Target, a protein-tyrosine-phosphatase from Panagrolaimus (possibly a single domain): MRELERSCGDKMFVSHLGDTSISSILDHLFLSGSGAISPGILKDKSITCIINVTHTEEFPTFLAEADFLRIGIDDTPRTKISDHFDTAADKIKMVKDTGGKVLIHCVQGVSRSASLCIVYLMKYEGMSLRKAYYHVKKVRPIIAPNIGFWKQMIEYETQIYGKSTVTIERTKHKFHYCIKFDDKTSFKQLGFIVL

Starting design, a 119-residue nanobody: EVQLVESGGGVVQPGGSLRLSCAASGSTIGFQTLAWYRQAPGKQRELVALIWSNDKINSADSVKGRFTISRVNAKDTVYLQMNSLRPEDTALYYCYMENKSSYPAKVYWGQGTLVTVSS

The predicted pose of the binder on its target:
């Protein structure tokens, strides 16, 4: 317990409520919460496909020609988001292959949709989990995949690359985990997302 | 369980024709997006042709005018008619289906059928 705490960075990531920004992950891939969805922004970015990672958020009717895909899941550590990794990544790739642009979103754009962006970067852009996470985090600093999604992304990285660049260790505190990278950097993260 | 099974691959001379079939089981193909992809040795999988749920079609520039995607919903089958085949069309050809009828939606791939174009 004491040794694990010494190996983990002191910073804790905290989600930011009410974000309305749209983050450009790649030329064809955008990430947001529901609050960024507007006719002006979607037309300005030439979005042709919306991937909705919620059960309840409505598809925007003002984009009648846009393609839609719903991958409705809960943002909890027990949710098996890995069952949807390939579907989300393959859909993003297919839209790119047709010259289109994807907006992927959940409610806040910090956990569910962020995790699926990271998976796409691993599967189709040749990035390790560490590299993919930092790529998305740099563009959208508020991302914070829940701890169950971290575990599932680590397993996915091992499946496709034969090794992982990220490990998770317990901390002294009941609800915090240490996210450790293969370059020896680390940070603490809350084990549950409080809503 | 949804399954996609490709058939119709084989060996053909340059300038020849083949017709690939992909039969879906465990799901209908109506209102779904369907595609053919291909993967040559040492290369990434690439889109060949796609038919949207509204029957709009996209094709890769390298196959335009030579390959035609179509579907017969009553047979739950999508086709790729390949004409004027070239050696660079040699690849493993995969069927792709996006099933929007399931909740959550899901993407399916077939196992592939080999097309070899050689003299």
């Amino acid at each position: 317990m004491r040794e694990l705490e010494r190996s983990c960075g002191d910073k804790m990531f905290v989600s930011h409520l009410g974000d309305t920004s749209i983050s450009s992950i790649l030329d064809h891939l955008f990430l947001s919460g529901s609050g960024a969805i507007s006719p002006g922004i979607l037309k300005d970015k030439s979005i042709t496909c919306i991937i909705n990672v919620t059960h309840t958020e409505e598809f925007p009717t003002f984009l009648a020609e846009a393609d839609f895909l719903r991958i409705g899941i809960d943002d909890t550590p027990r949710t098996k988001i890995s069952d949807h990794f390939d579907t989300a990544a393959d859909k993003i790739k297919m839209v790119k292959d047709t010259g289109g642009k994807v907006l992927i979103h959940c409610v806040q754009g910090v956990s569910r949709s962020a995790s699926l962006c990271i998976v796409y970067l691993m599967k189709y852009e040749g990035m390790s989990l560490r590299k993919a996470y930092y790529h998305v985090k740099k563009v959208r600093p508020i991302i914070a995949p829940n701890i169950g999604f971290w575990k599932q992304m680590i397993e996915y990285e091992t499946q496709i690359y034969g090794k992982s660049t990220v490990t998770i260790e317990r901390t002294k505190h009941k609800f915090h985990y240490c996210i450790k990278f293969d370059d020896k950097t680390s940070f603490k993260q809350l084990g549950f997302i409080v809503l | 369980e949804v399954q996609l099974v490709e058939s119709g691959g084989g060996v053909v001379q340059p300038g020849g024709s083949l017709r690939l079939s992909c039969a879906a089981s465990g799901s209908t193909i109506g209102f779904q997006t369907l595609a053919w992809y291909r993967q040559a040795p040492g290369k990434q999988r690439e889109l060949v042709a796609l038919i949207w749920s509204n029957d709009k079609i996209n094709s890769a520039d390298s196959v335009k005018g030579r390959f035609t995607i179509s579907r017969v919903n009553a047979k739950d089958t999508v086709y790729l008619q390949m004409n004027s085949l070239r050696p660079e069309d040699t690849a493993l050809y995969y069927c792709y289906m996006e099933n929007k009828s399931s909740y959550p939606a899901k993407v399916y791939w077939g196992q592939g059928t080999l097309v070899t174009v050689s003299s």

The site spanned the target's strand from Asp67 to Ile71, the neighboring loop residues, and a helical face that included Thr87, Asp90, Lys91, Met94, Asp97 and Thr98. The nanobody's CDR3 lay along the strand and reached the helix, which CDR2 and the framework also touched. Residues are numbered sequentially along each chain, without an antibody numbering scheme.

All structures and outcomes described here were computed from models of the interface, and none was measured. The starting design served as the first running best.

## Trial 1

E98L/Y103H in CDR3 gave a far poorer predicted binder. Binder Glu98 had formed a salt bridge with target Lys91, and binder Tyr103 had hydrogen-bonded to target His55 and rested against Arg70. The variant could not be placed reliably. Leucine cannot pair with a charge, which may have contributed, although the two swaps were not separated.

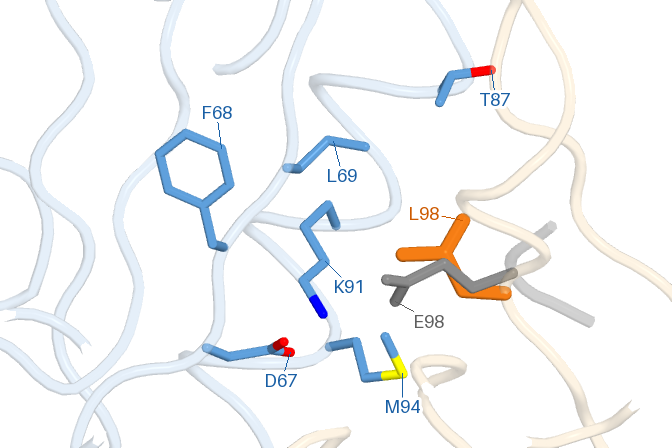
E98L is shown near target Asp67, Leu69 and Lys91, with the old side chain gray, the new one orange and target residues blue. In every panel, a dashed line is a polar contact in that particular model; the text follows the consensus of the predictions, so the two can differ.

## Trial 2

N58S/V107Y also produced a much poorer predicted binder. Asn58 in CDR2 had touched target Thr98, while Val107 in CDR3 had met target Thr87 through both packing and a backbone hydrogen bond. No dependable complex emerged. Serine may have been too short, or tyrosine too bulky for the space beside the helix.

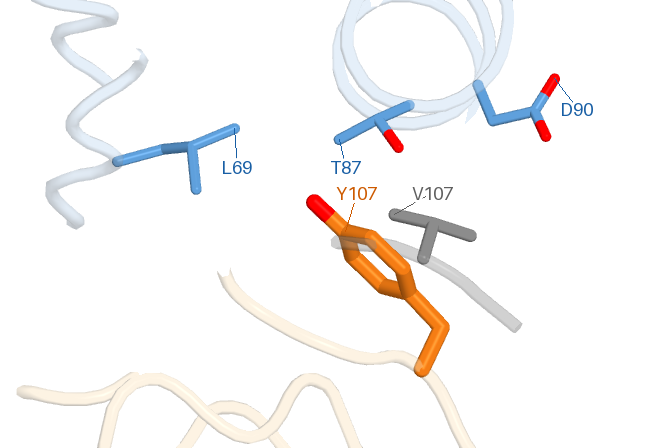
V107Y is shown with target Leu69, Thr87 and Asp90.

## Trial 3

With K106Y/V107L, the nanobody was a far poorer predicted binder. Binder Lys106 had only grazed target Thr87, and tyrosine found no lasting partner. Binder Leu107 reached target Thr87, Asp90 and Lys91 but lacked valine's backbone hydrogen bond. Binder Tyr37 and Tyr96 also lost their contacts with target Asp97 and Met94, respectively. The longer side chain may have displaced the nanobody from the helix.

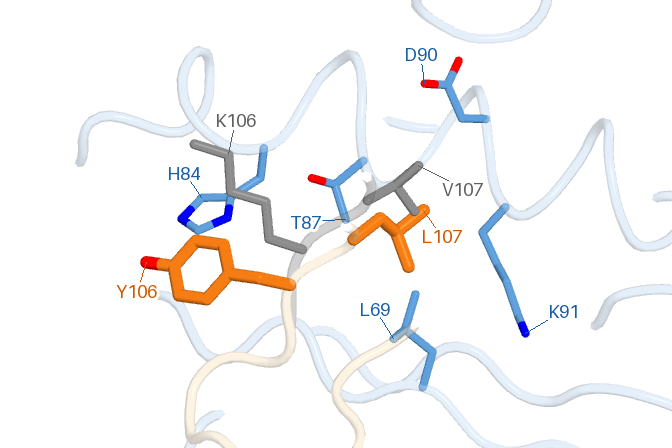
K106Y and V107L are shown with target Thr87, Asp90 and Lys91.

## Trial 4

L50M/V107T yielded a markedly poorer predicted binder. Leu50 in CDR2 had made a nonpolar contact with target Met94, and binder Val107 had sat against target Thr87. Methionine is more flexible than leucine, and threonine more polar than valine. Either could have loosened the fit, but the modelled arrangement was too uncertain to tell.

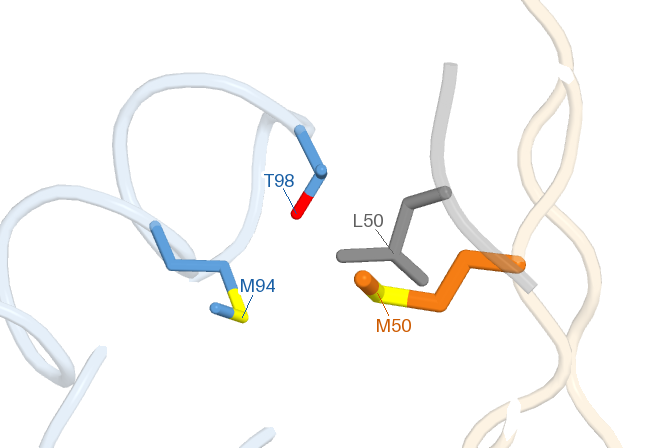
L50M is shown with target Met94 and Thr98.

## Trial 5

The CDR2 pair L50V/W52H made a poorer predicted binder. Binder Val50 still touched target Met94, but binder His52 reached only Thr98, whereas tryptophan had covered both. Binder Thr33 and Tyr37 picked up contacts with Met94, and Gln44 with target Tyr124, while those to target Asp97 and the hydrogen bond to His55 disappeared. The smaller side chains probably covered this patch less well.

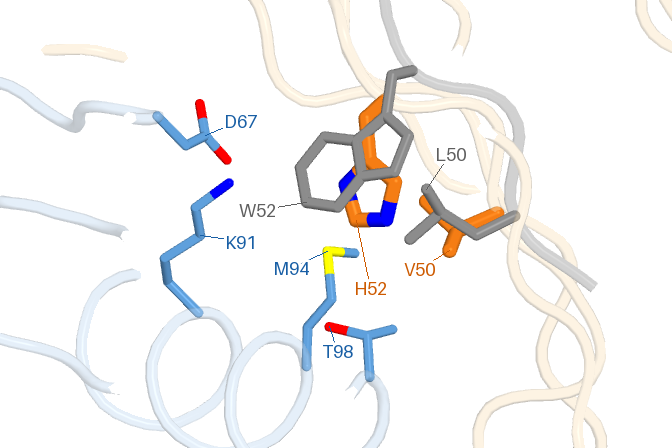
L50V and W52H are shown with target Met94 and Thr98.

## Trial 6

Y103P/P104S resulted in a poorer predicted binder. Binder Pro103 only brushed the target, giving up tyrosine's hydrogen bond to His55. Binder Ser104 hydrogen-bonded to the backbone of target Gly72, but lost proline's packing against Ile71 and His84. The contacts with target Asp97 and the backbone bond to Thr87 also went, so the new hydrogen bond apparently did not offset the losses.

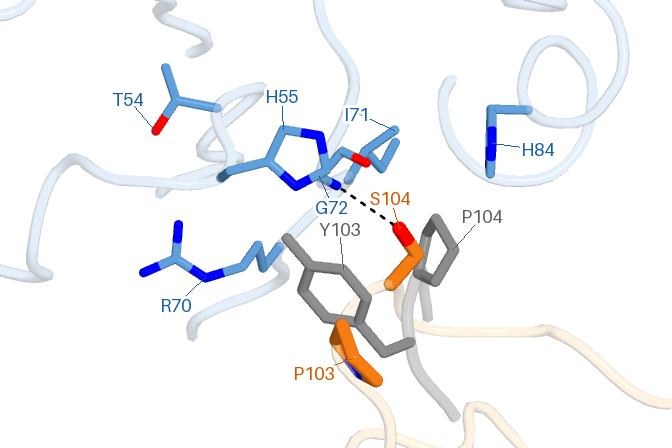
Y103P and P104S are shown with target His55, Arg70, Ile71, Gly72 and His84.

## Trial 7

A far poorer predicted binder came from K100L/P104G. Binder Lys100 had formed a salt bridge with target Asp67, and binder Pro104 had leaned on target Ile71 and His84. The variant had no well-defined position on the target. Removing a charge pair while making CDR3 more flexible plausibly left the loop poorly anchored.

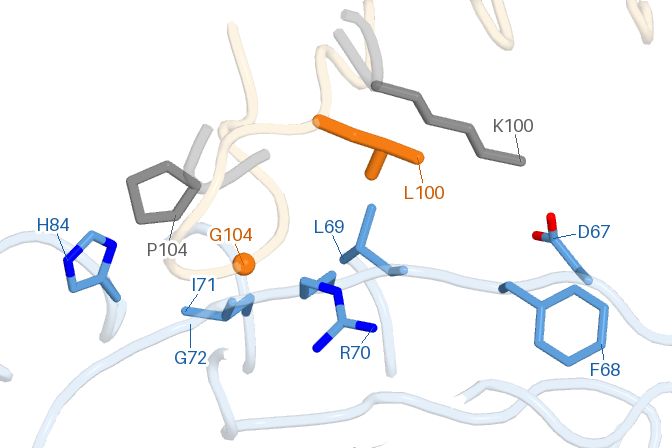
K100L and P104G are laid onto the earlier design's pose, near target Asp67, Ile71 and His84.

## Trial 8

L50Q/N58I left the nanobody a much poorer predicted binder. The original CDR2 residues had contacted target Met94 and Thr98, respectively, and the new contacts could not be established. Glutamine put a polar amide where leucine had met a nonpolar methionine, a likely mismatch, though isoleucine may also have fitted badly.

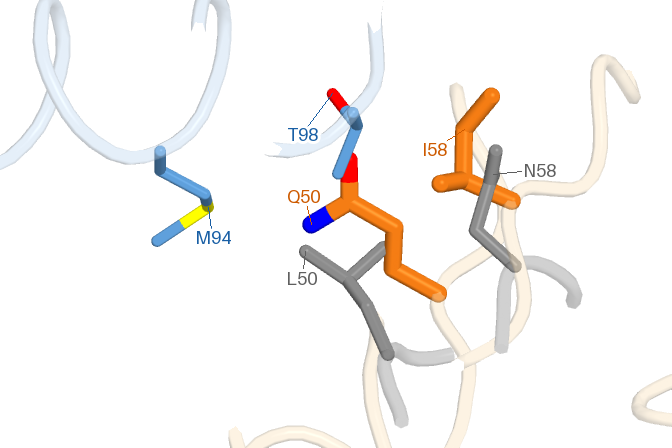
L50Q and N58I are shown with target Met94 and Thr98.

## Trial 9

The E98I/K106L variant was a far poorer predicted binder. It could not be docked with any certainty. Binder Lys106 had made little contact, whereas binder Glu98 had touched target Leu69 and paired with Lys91. As in trial 1, loss of the acid was a likely cause, although removing lysine could have altered the loop.

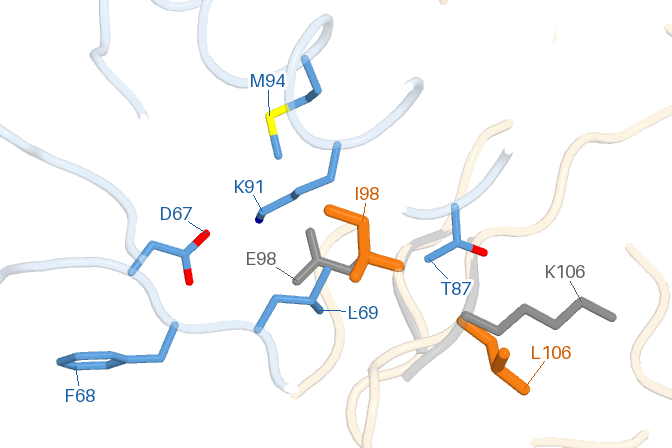
E98I and K106L are laid onto the earlier design's pose, near target Leu69, Thr87 and Lys91.

## Trial 10

W52Y/E98M likewise gave a much poorer predicted binder, with no trustworthy model of the complex. Tyrosine offered a smaller ring than binder Trp52, which had spanned target Met94 and Thr98. Methionine roughly preserved the length of binder Glu98 but not its charge, hinting that reach alone was insufficient beside target Lys91.

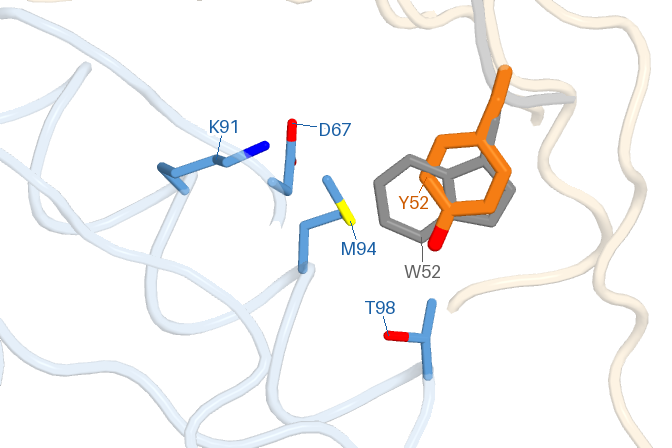
W52Y is laid onto the earlier design's pose, near target Met94 and Thr98.

## Trial 11

After L50I/Y103A, the design was a far poorer predicted binder. Binder Ile50 stayed against target Met94, but Ala103 kept none of tyrosine's contacts with target His55 and Arg70. Binder Thr33 and Ser53 gained hydrogen bonds to target Asp67, and Trp52 reached target Val95. Contacts with target Asp97 vanished, as did binder Ala105's packing against Leu69, suggesting a shifted binding position.

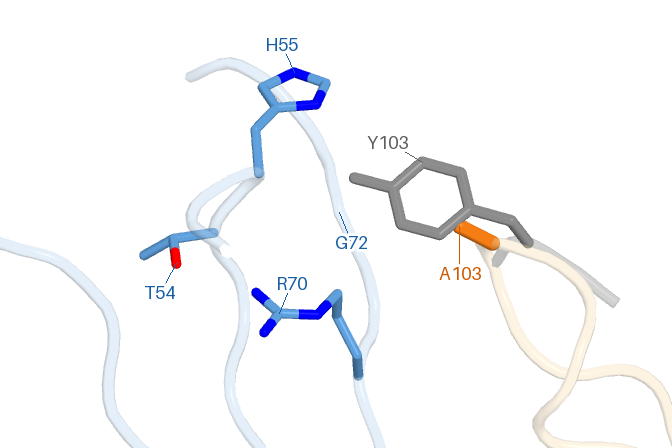
Y103A is shown with target His55, Arg70 and Gly72.

## Trial 12

W52N/E98Y produced a markedly poorer predicted binder. Its placement remained unresolved. Asparagine lacked the broad surface that binder Trp52 had laid over target Met94 and Thr98, and tyrosine could not reproduce binder Glu98's salt bridge to target Lys91. Both losses could have mattered.

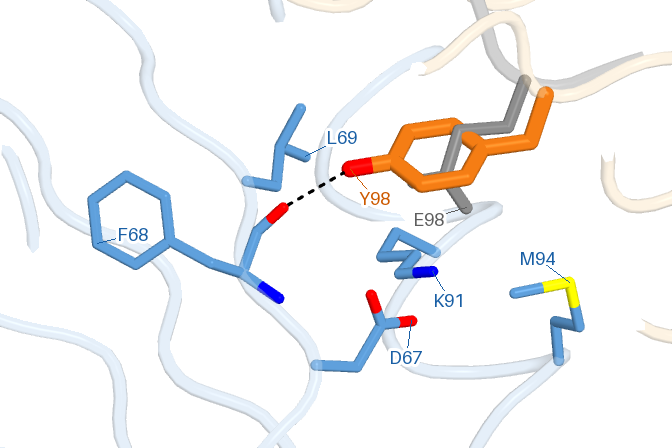
E98Y is shown with target Asp67, Leu69 and Lys91.

## Trial 13

Combining L50I/V107T made a far poorer predicted binder. Binder Ile50 retained target Met94, while Thr107 scarcely met target Thr87 and lost the backbone hydrogen bond. Binder Pro104 left target Ile71. The gains at target Asp67 and Val95 and the losses at Asp97 repeated those of trial 11, suggesting that the shared isoleucine, which branches closer to the backbone than leucine, drove the shift.

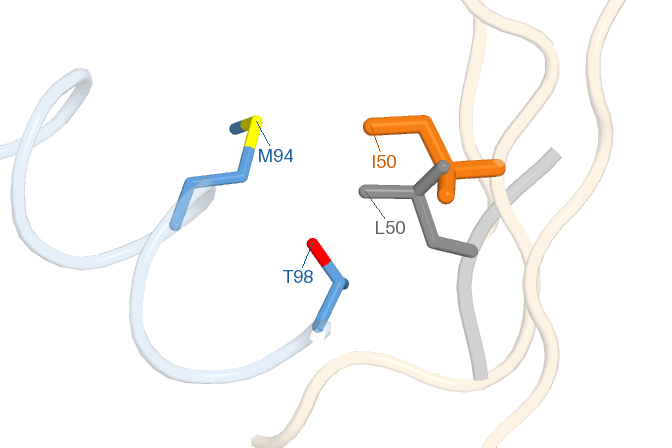
L50I is shown with target Met94 and Thr98.

## Trial 14

N58H/P104T gave a better predicted binder, which became the running best. Binder His58 maintained the contact with target Thr98. Binder Thr104 gave up target His84 but kept Ile71 and hydrogen-bonded to the backbone of Gly72. With both a methyl and a hydroxyl, threonine apparently combined proline's packing with serine's bonding, although His58 may have shared in the gain.

Binder Lys100 also gained a hydrogen bond to the backbone of target Phe68. Those from binder Tyr37 to target Asp97 and from Tyr103 to His55 were lost, so neither appeared essential.

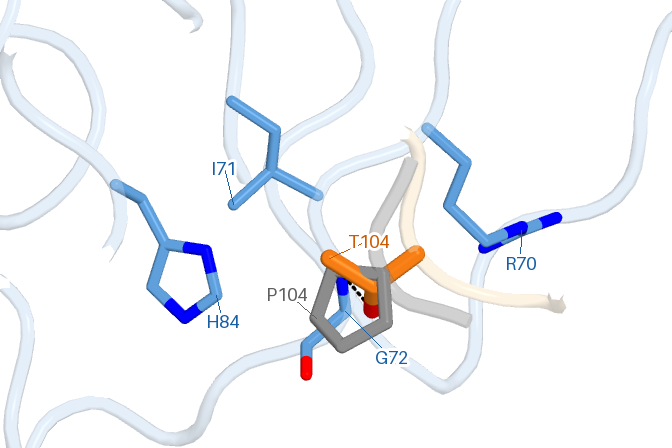
P104T is shown with target Arg70, Ile71, Gly72 and His84.

## Trial 15

T33N/E98D, added to N58H/P104T, made a better predicted binder and was carried forward as the running best. In CDR1, Thr33 had only skimmed target Met94, whereas Asn33 hydrogen-bonded to target Asp67. Binder Asp98 no longer touched target Leu69 but kept the salt bridge to Lys91, despite remaining near the like-charged Asp67.

Binder Tyr37 regained its bond to target Asp97, Leu47 reached Thr98, and Val107 reached Asp90. Binder Lys100 lost its bond to target Phe68, and Tyr103 its packing against Arg70. The shorter acid may have allowed a closer fit to the helix, but its effect was not separable from that of Asn33.

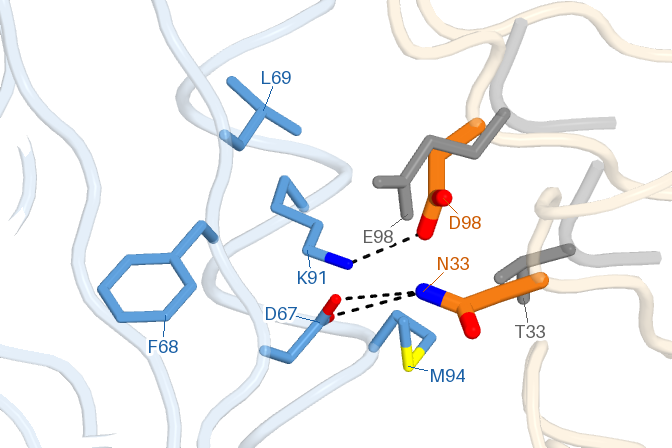
T33N and E98D are shown with target Asp67, Leu69, Lys91 and Met94.

## Trial 16

D98Y/S102Q was a far poorer predicted binder than the new running best. Binder Ser102 had been only marginally in contact with target Arg70, while binder Asp98 had paired with target Lys91. No credible complex was obtained, as with every other uncharged replacement at binder position 98, which again pointed to the salt bridge.

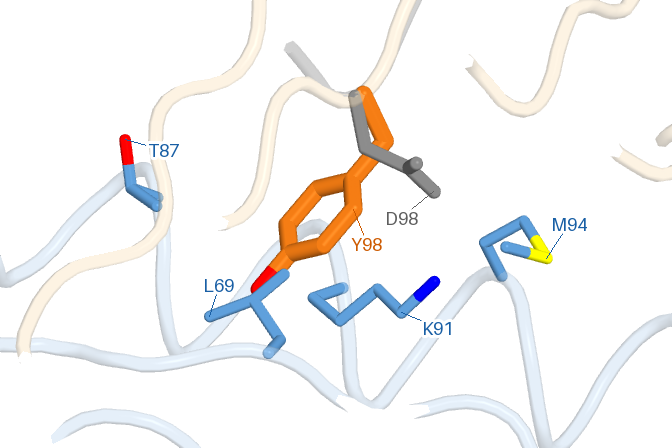
D98Y is laid onto the earlier design's pose, near target Leu69, Lys91 and Met94.

## Trial 17

K56R/Y103P gave an about equally good predicted binder, and the running best was retained. In CDR2, Arg56 formed a salt bridge with target Glu65, which lysine had hardly reached. Binder Pro103, like the tyrosine it replaced, only grazed target Arg70 and Gly72, so there was probably little to lose there. The contacts did not explain why the added charge pair brought no net gain.

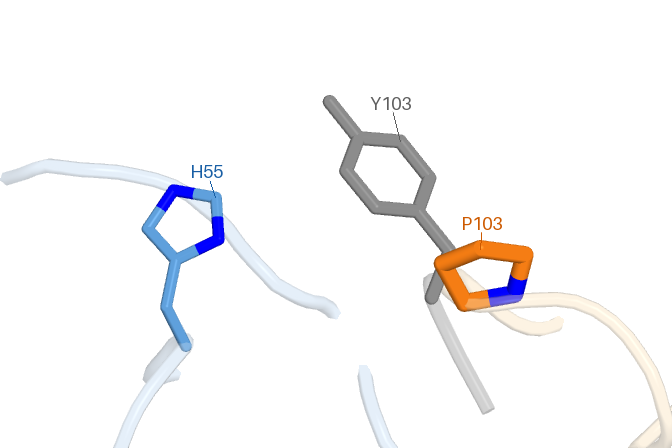
Y103P is shown with target His55.

## Final design and preferences of the site

The best design overall came from trial 15 and carried T33N/N58H/E98D/P104T. It was a far better predicted binder than the start, with a confidently modelled interface.

Final sequence: EVQLVESGGGVVQPGGSLRLSCAASGSTIGFQNLAWYRQAPGKQRELVALIWSNDKIHSADSVKGRFTISRVNAKDTVYLQMNSLRPEDTALYYCYMDNKSSYTAKVYWGQGTLVTVSS

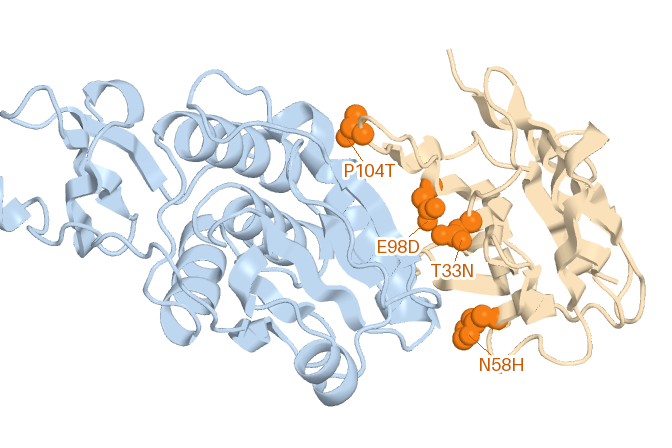
The final complex is shown with the target pale blue, the binder pale orange and the side chains that differ from the start as orange spheres.

Because every trial paired two swaps, preferences at single positions were inferred. Most consistently, the predictions favored an acid at binder position 98 facing target Lys91, with aspartate in the best design. They also favored Lys100 and Asn33 as partners for target Asp67. Along the strand, they favored threonine at binder position 104, which touched target Ile71 and in the final model bonded to the backbone of Arg70 and Gly72. Binder Ala105, never varied, added a backbone bond to Arg70 and packing against Leu69.

On the helix, the predictions favored nonpolar cover for target Met94 from binder Leu50 and Trp52, supported by Tyr96, with His58 against target Thr98 and compact Val107 against Thr87 and Asp90. The unvaried framework residues Tyr37 and Leu47 engaged target Asp97, and Trp109 engaged Asp90. Binder positions 56 and 103 appeared more tolerant in the final design.

The predictions disfavored uncharged residues at binder position 98, stripping Lys100 of its charge, smaller side chains at 52, and even conservative replacements of Leu50 or Val107. They favored adding hydrogen bonds along the strand while preserving the charge pairs and the packing on the helix.